Designing a small binder for a Micrococcales septum formation protein

The target was a septum formation family protein from Micrococcales.

Target sequence: MRTFTRPAAVASAALLLVGLSGCSESVFDLEVGDCMNSPDVADEELSSVSTVPCDEPHDAEAYAAMMFEDGDFPGLQGVVSASEAYCLDEFETFIGLPYDASELGVTSIYPTQDSWDRLDDREVLCLVIDEQGDVTGSLEGAQR

Starting binder: RQRQLDFIANENFVKNAFRAVVKSLRYLLEDDDDEERRRRMRRLRRMLRRLARAYYYLLLLRQ

Modelled complex:
Amino acid sequence: MRTFTRPAAVASAALLLVGLSGCSESVFDLEVGDCMNSPDVADEELSSVSTVPCDEPHDAEAYAAMMFEDGDFPGLQGVVSASEAYCLDEFETFIGLPYDASELGVTSIYPTQDSWDRLDDREVLCLVIDEQGDVTGSLEGAQR
Amino acid sequence: RQRQLDFIANENFVKNAFRAVVKSLRYLLEDDDDEERRRRMRRLRRMLRRLARAYYYLLLLRQ
Repeated sequence: MRTFTRPAAVASAALLLVGLSGCSESVFDLEVGDCMNSPDVADEELSSVSTVPCDEPHDAEAYAAMMFEDGDFPGLQGVVSASEAYCLDEFETFIGLPYDASELGVTSIYPTQDSWDRLDDREVLCLVIDEQGDVTGSLEGAQR
Repeated sequence: RQRQLDFIANENFVKNAFRAVVKSLRYLLEDDDDEERRRRMRRLRRMLRRLARAYYYLLLLRQ
């Protein structure tokens, strides 16, 4: 009856798993449904994000994604405009309020010229941000 | 390799963000745990950058 009193190896593994679950994830690996610590929005290019399990506290969630059609890069203005329109339209469906009526934030993540050309990146990813933080679970249907 | 990031401003978000910043500052003044305080400071910086960006855009777009 000693298997439950000396789990030193299990404790060490648990600490490693917690450390790994808090590590940065490439921006290209994000998917709809992922929860994270919100990225810094200083209009900088983004290479990684700090993802967390959705049942742990977070302040951001990926709620929608779309793909641009193949072709020439549409230009910054075209990409920004399309990304914004898409994310705001999807926001109303996801949250249950139009964005202008919501207290939540929206961040769009979209291709650069370089990722478009070199990685064939076509993805727009939409993040909802709750500045109050400490969200667990999903903001789907939050009507906030 | 990188993707571009953009934040989309709205007035209700700015009001909520301001309240959240004030609340976060109170927690920093009360928090004794160094690790928790550092985590809250990192989040506060991100919040302040979003708030500043959103407020600036809304001021330019008022008219």

Every structure and binding outcome here came from computer prediction, not from measurement.

The first mutant changed Arg53 to Ala in the binder's second helix, where the arginine had no consistent contact with the target. Predicted binding worsened sharply. The mutant could not be placed reliably on the target, and the starting contacts do not explain why.

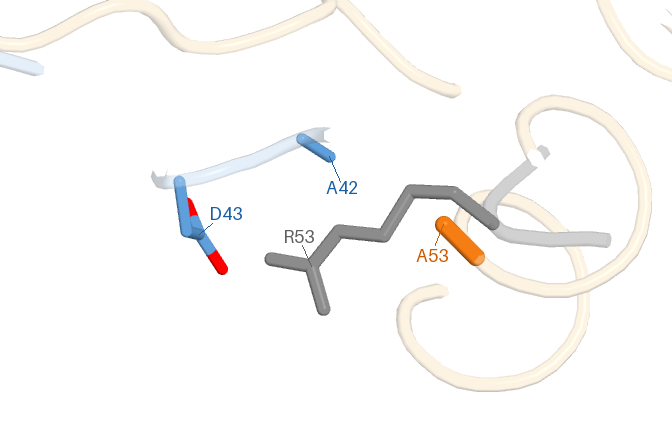
Arg53 to Ala near the target's Ala42 and Asp43, with the old side chain in gray, the new one in orange and target residues in blue. These views use one predicted model apiece and draw its polar contacts as dashes; the text goes by what most predictions agree on, which may be fewer bonds.

A turn earlier in that helix, Arg50 was changed to Ala. The arginine had hydrogen bonded to the target's Ser38 and Pro39 backbone, lain against Val41 and Ile129, and formed a salt bridge with Glu131. The target was predicted to find this mutant a far looser partner. No dependable complex emerged, probably because a methyl group cannot span those separate stretches of the target.

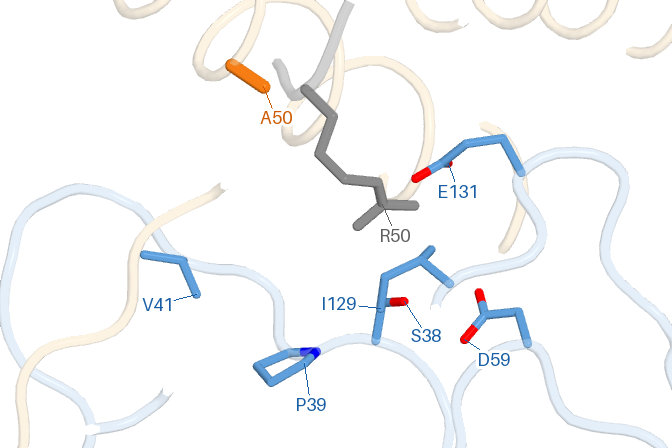
Arg50 to Ala, with the target's Ser38, Pro39, Val41, Ile129 and Glu131.

Gln2 to Arg altered the binder's opening loop, where glutamine rested on the target's Glu45, Leu46 and Ser47 and made a backbone hydrogen bond to Thr112. Predicted affinity fell. The mutant's position was uncertain, but a longer side chain may have fitted poorly here despite the nearby acid.

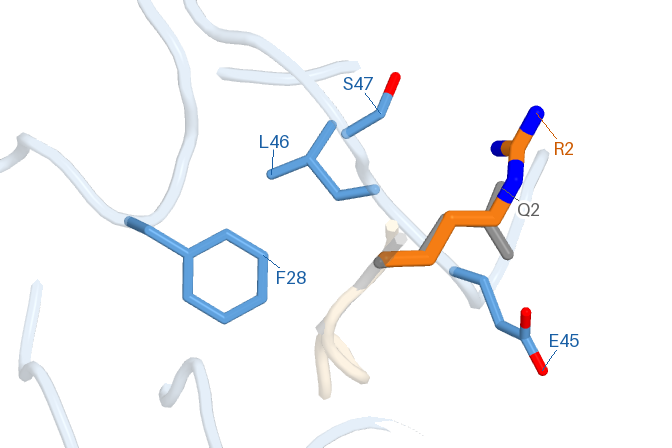
Gln2 to Arg, with the target's Phe28, Glu45, Leu46 and Ser47.

Next door, Arg1 to Trp replaced a residue that paired with the target's Asp114 and leaned on Leu119. The modelled interaction lost strength against the incumbent, still the starting design. There was no trustworthy placement to inspect, though losing a positive charge beside an acidic surface was a plausible cost.

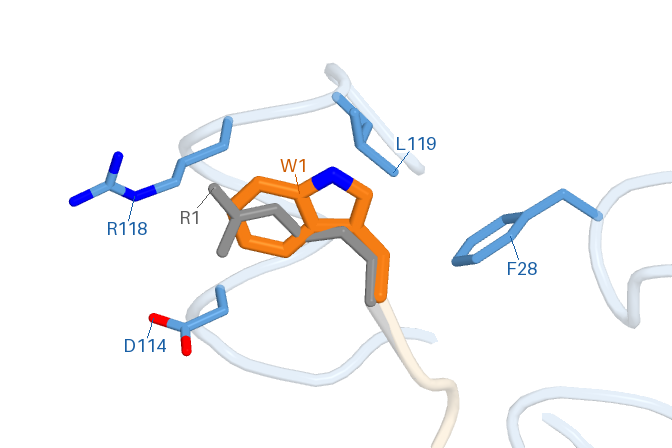
Arg1 to Trp, with the target's Phe28, Asp114, Arg118 and Leu119.

Ala17 to Leu enlarged a residue in the binder's first helix that only grazed the target's Glu131. Computed binding became much worse. The complex was left unsettled, perhaps because leucine needed more room than the gap allowed.

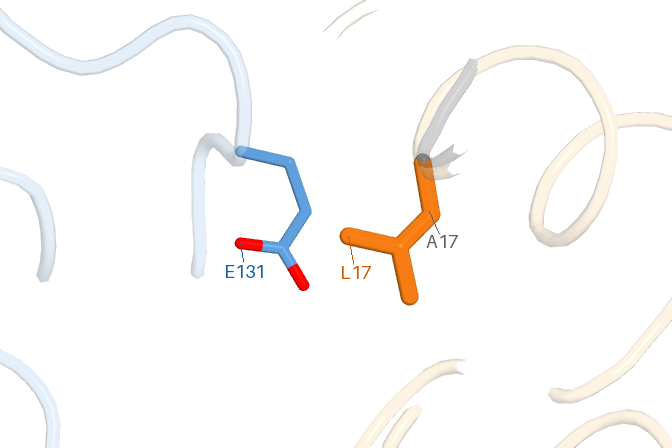
Ala17 to Leu, overlaid on the earlier design's pose beside the target's Glu131.

Leu5 to Asp fell in the binder's strand, where leucine nestled against the target's Pro39, Val41 and Thr107. The prediction was for a much looser partner, with no clear binding arrangement. Aspartate probably suited neither this largely nonpolar patch nor the acidic loop beside it.

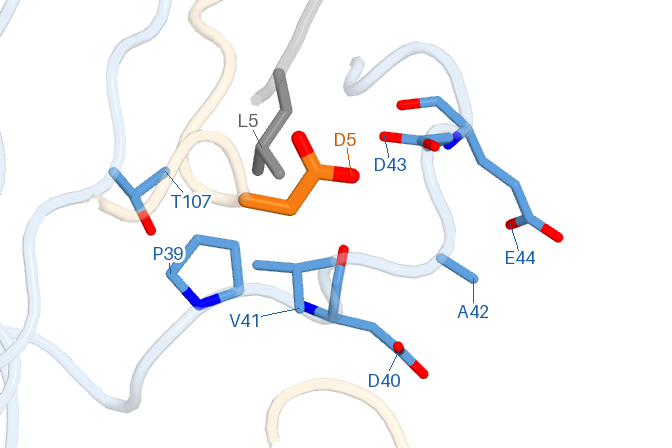
Leu5 to Asp, overlaid on the earlier design's pose near the target's Pro39, Val41 and Thr107.

Arg42 to Glu reversed a charge in the binder's second helix, at a position with no lasting target contact. Predicted affinity rose, and this mutant became the incumbent. The glutamate made no lasting contact either, so the interface offers no direct explanation. It may have steadied an arginine-rich helix by replacing repulsion with attraction.

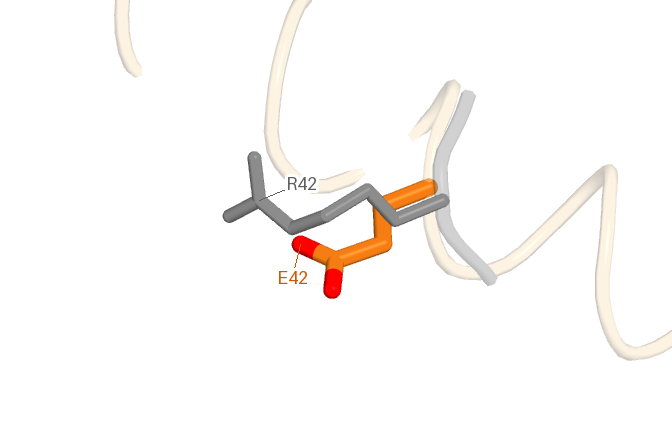
Arg42 to Glu, with no target residue close enough to be drawn.

With Glu42 in place, Arg3 was changed to Leu in the opening loop. The arginine had lain among the target's Val27, Phe28, Ile109 and Tyr110, formed salt bridges with Asp121 and Glu123, and hydrogen bonded to the backbones of Val27 and Leu46. The modelled interaction lost a great deal of strength. Leucine turned up against the target's Pro39 and Thr107 instead, while binder Arg1 lost Asp114 and Leu119. Without its charged anchor, this end of the binder seemed to have slipped.

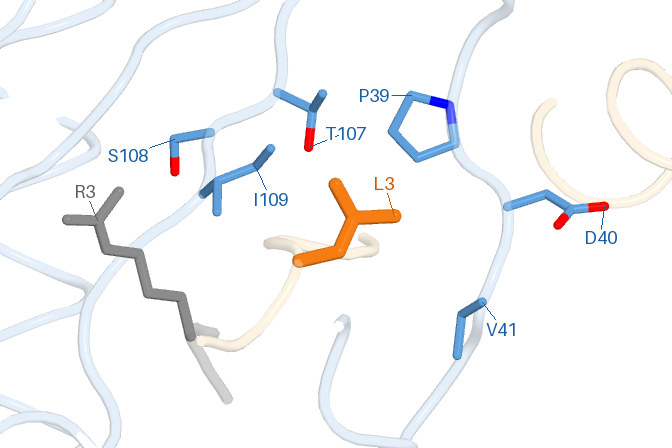
Arg3 to Leu near the target's Pro39 and Thr107, with the old binder overlaid on the new pose.

Phe7 to Trp put a larger ring on the binder's strand, where phenylalanine touched the target's Val41. Predicted binding deteriorated badly. The mutant had no convincing placement, and the likeliest reading was that tryptophan was too bulky for the site.

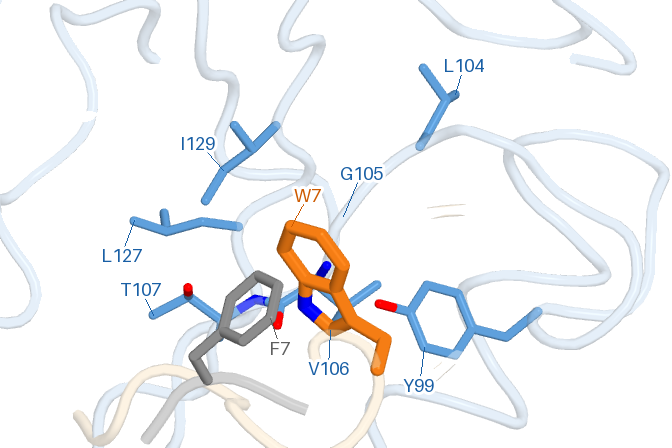
Phe7 to Trp, overlaid on the earlier design's pose near the target's Gly105, Val106, Thr107 and Ile129.

Arg46 to Lys kept a positive charge in the binder's second helix. The arginine had hydrogen bonded to the side chain and backbone of the target's Ser38 and rested on Asp40. The target was predicted to find this a tighter partner, and Lys46 joined Glu42 in the incumbent.

Lysine preserved those same contacts. Elsewhere, binder Phe7 gained contact with the target's Gly105 and binder Asn10 a hydrogen bond to Tyr99, while binder Arg1 and Arg49 stopped resting on Phe28 and Asp40, respectively. The slimmer side chain may have let the binder settle differently, though the local contacts alone do not explain the gain.

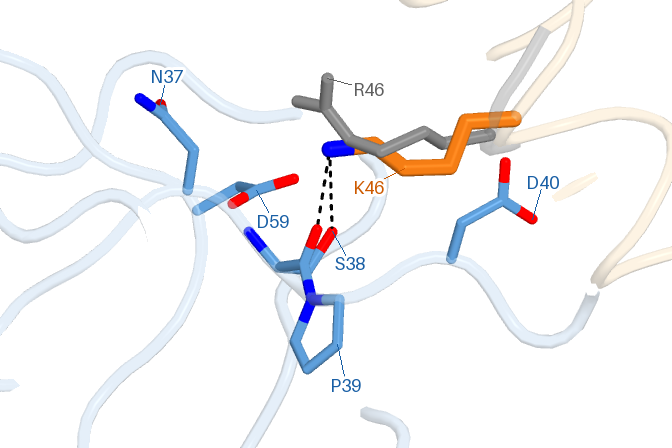
Arg46 to Lys, with the target's Asn37, Ser38, Pro39 and Asp40.

Leu5 to Arg was made on this incumbent, whose leucine touched the target's Pro39, Val41, Leu46 and Thr107 and shared a backbone hydrogen bond with Glu44. Computed affinity dropped steeply, and the binding arrangement was uncertain. Since both charges had now fared poorly here, the patch probably called for a nonpolar side chain.

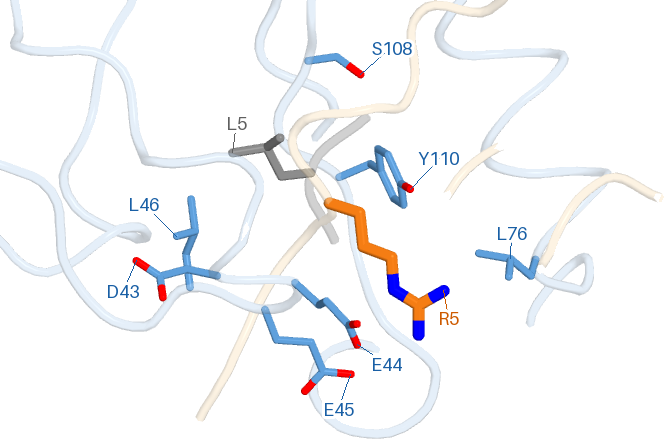
Leu5 to Arg, with the target's Asp43, Glu44, Glu45, Leu46 and Tyr110.

Arg3 to Leu was then tried alongside Lys46, with the arginine still lying by the target's Val27 and Phe28 and paired with Asp121 and Glu123. The predicted interaction was far weaker than the incumbent's. Leucine again moved to the target's Pro39 and Thr107, the patch normally held by binder Leu5. Binder Arg1 took over Arg3's contacts with Val27, Phe28 and Leu46, and Gln2 left Glu45 and Leu46. The chain had apparently slid by two residues, putting an arginine back at that site.

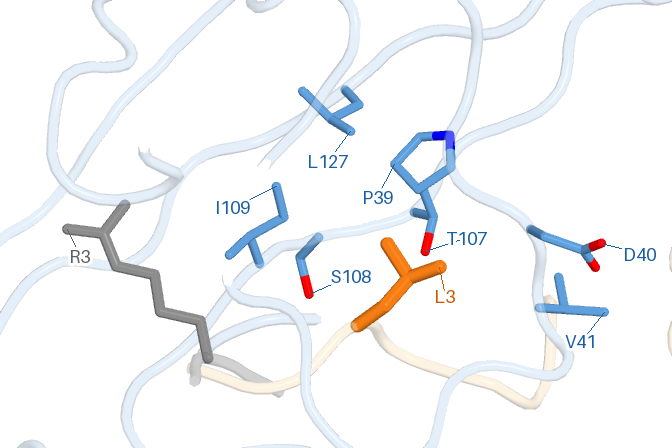
Arg3 to Leu near the target's Pro39, Val41 and Thr107, with the old binder overlaid on the new pose.

Phe7 to Trp also returned, now replacing a ring that lay against the target's Val41, Gly105 and Val106. Modelled binding worsened greatly, and no reliable complex formed. The same result in both backgrounds supported the idea of a site with little spare room.

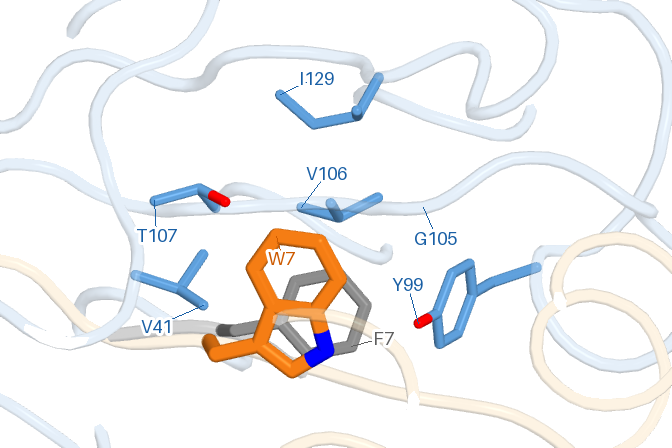
Phe7 to Trp, with the target's Val41, Gly105, Val106 and Ile129.

Ala17 to Leu was revisited with the binder's alanine now sitting against the target's Glu131. This mutant was expected to be a far looser partner. Its placement was again doubtful, consistent with leucine holding the first helix away from the target.

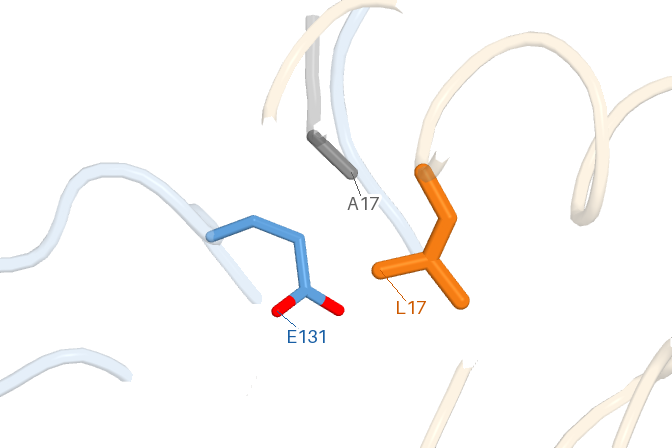
Ala17 to Leu beside the target's Glu131.

Further along that helix, Lys23 to Leu replaced a side chain that hydrogen bonded to the target's Gln132. Predicted affinity fell a long way. Leucine only brushed Gln132, and binder Arg3 and Asn10 lost hydrogen bonds to the target's Val27 and Ser102 backbones. New contacts, including a salt bridge from binder Arg43 to the target's Asp134, did not compensate. Lysine's reach and polar tip probably helped seat the helix.

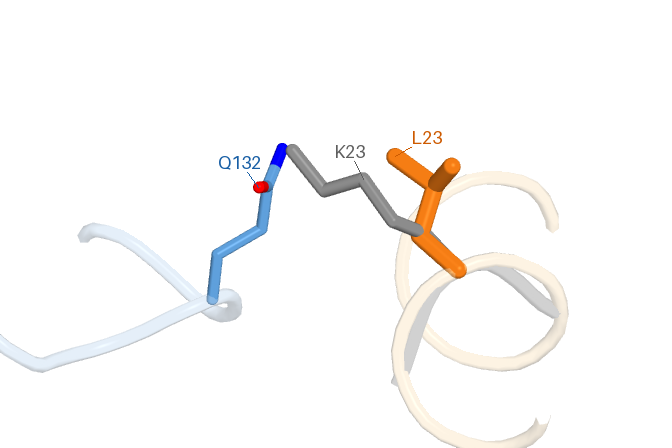
Lys23 to Leu beside the target's Gln132, with the old binder overlaid on the new pose.

Arg3 to Met put a long, uncharged side chain where the binder's arginine had combined nonpolar contacts with salt bridges to the target's Asp121 and Glu123. The computed interaction lost much of its strength. Methionine kept the contacts with the target's Val27, Phe28, Ile109 and Tyr110 and the backbone bond to Leu46, but lost the salt bridges and the hydrogen bond to Val27. Binder Arg1 and Gln2 also shed contacts. Taken with the leucine mutants, this suggested that filling the site was not enough without arginine's charged, hydrogen-bonding tip.

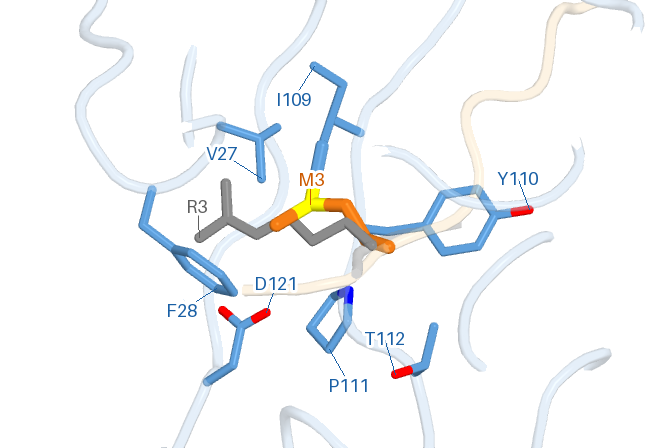
Arg3 to Met, with the target's Val27, Phe28, Ile109, Tyr110 and Asp121.

Asn16 to His changed a residue in the binder's first helix that lay against the target's Glu103 and hydrogen bonded to its backbone and to Gln132. Predicted binding suffered heavily. The mutant's position could not be established, but a ring may have been unable to reproduce the compact amide's bonding geometry.

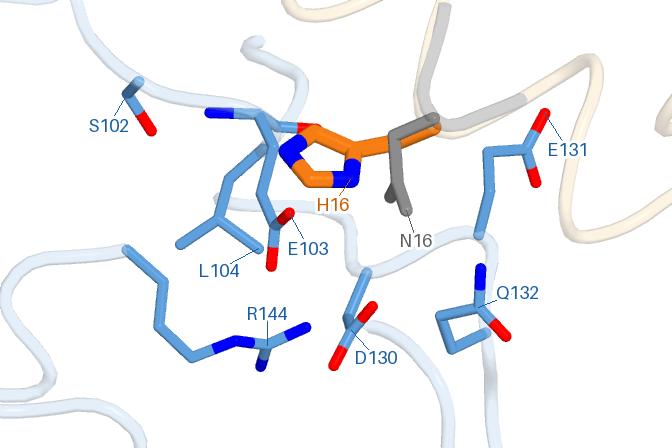
Asn16 to His, overlaid on the earlier design's pose near the target's Glu103, Glu131 and Gln132.

Ala20 to Gln lengthened a binder side chain on the same helical face, tucked against the target's Glu131 and Gln132. The target was predicted to find it a much looser partner, and no credible complex resulted. As at binder position 17, crowding was the likely cause.

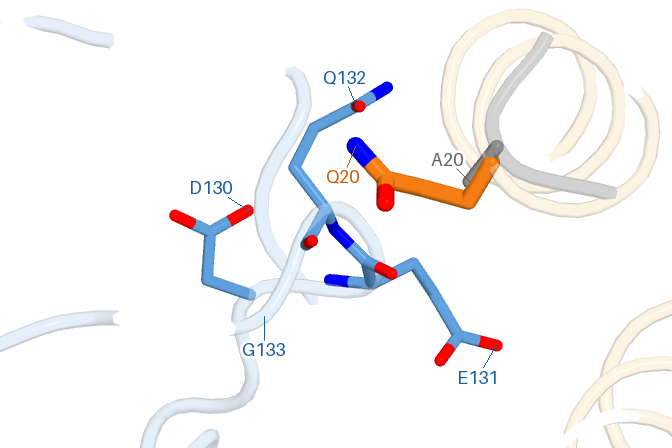
Ala20 to Gln, overlaid on the earlier design's pose near the target's Glu131 and Gln132.

The best design overall carried Arg42 to Glu and Arg46 to Lys. It was predicted to bind far better than the starting design, with a confidently modelled interface.

Final binder: RQRQLDFIANENFVKNAFRAVVKSLRYLLEDDDDEERRRRMERLRKMLRRLARAYYYLLLLRQ

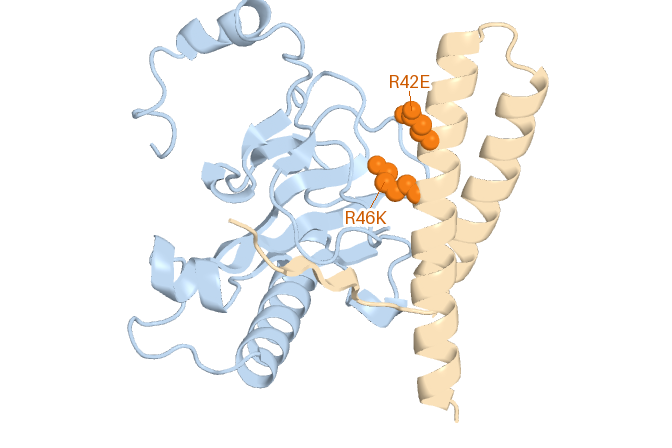
The final complex, with the target in pale blue, the binder in pale orange and the side chains that differ from the start as orange spheres.

For this target, the predictions favored a binder strand making backbone hydrogen bonds with the target's Val106, Ser108 and Tyr110. Just ahead of that strand, they favored Arg3, whose long side chain lay by the target's Val27 and Phe28 and reached Asp121 and Glu123, along with the original Arg1 and Gln2. Within it, they favored nonpolar Leu5 on the target's Pro39 and Val41, and Phe7 over a larger ring. Binder Ile8, against the target's Leu88 and Tyr99, was part of the interface but was never varied.

In the binder's first helix, the predictions favored small alanines at 17 and 20 against the target's Glu131 and Gln132, flanked by the hydrogen-bonding Asn16 and Lys23. In the second, they favored positive side chains facing the target's acidic loops: Lys46 at Ser38 and Asp40, Arg50 reaching Glu131, and Arg53, which in the final model bonded to the Val41 backbone and paired with Glu44. Binder position 42, off the interface, did better as glutamate. The changes to avoid, as far as these predictions went, were a charge at binder position 5, extra bulk at 7, 16, 17 or 20, and nonpolar replacements for the basic residues at 1, 3, 23, 50 and 53.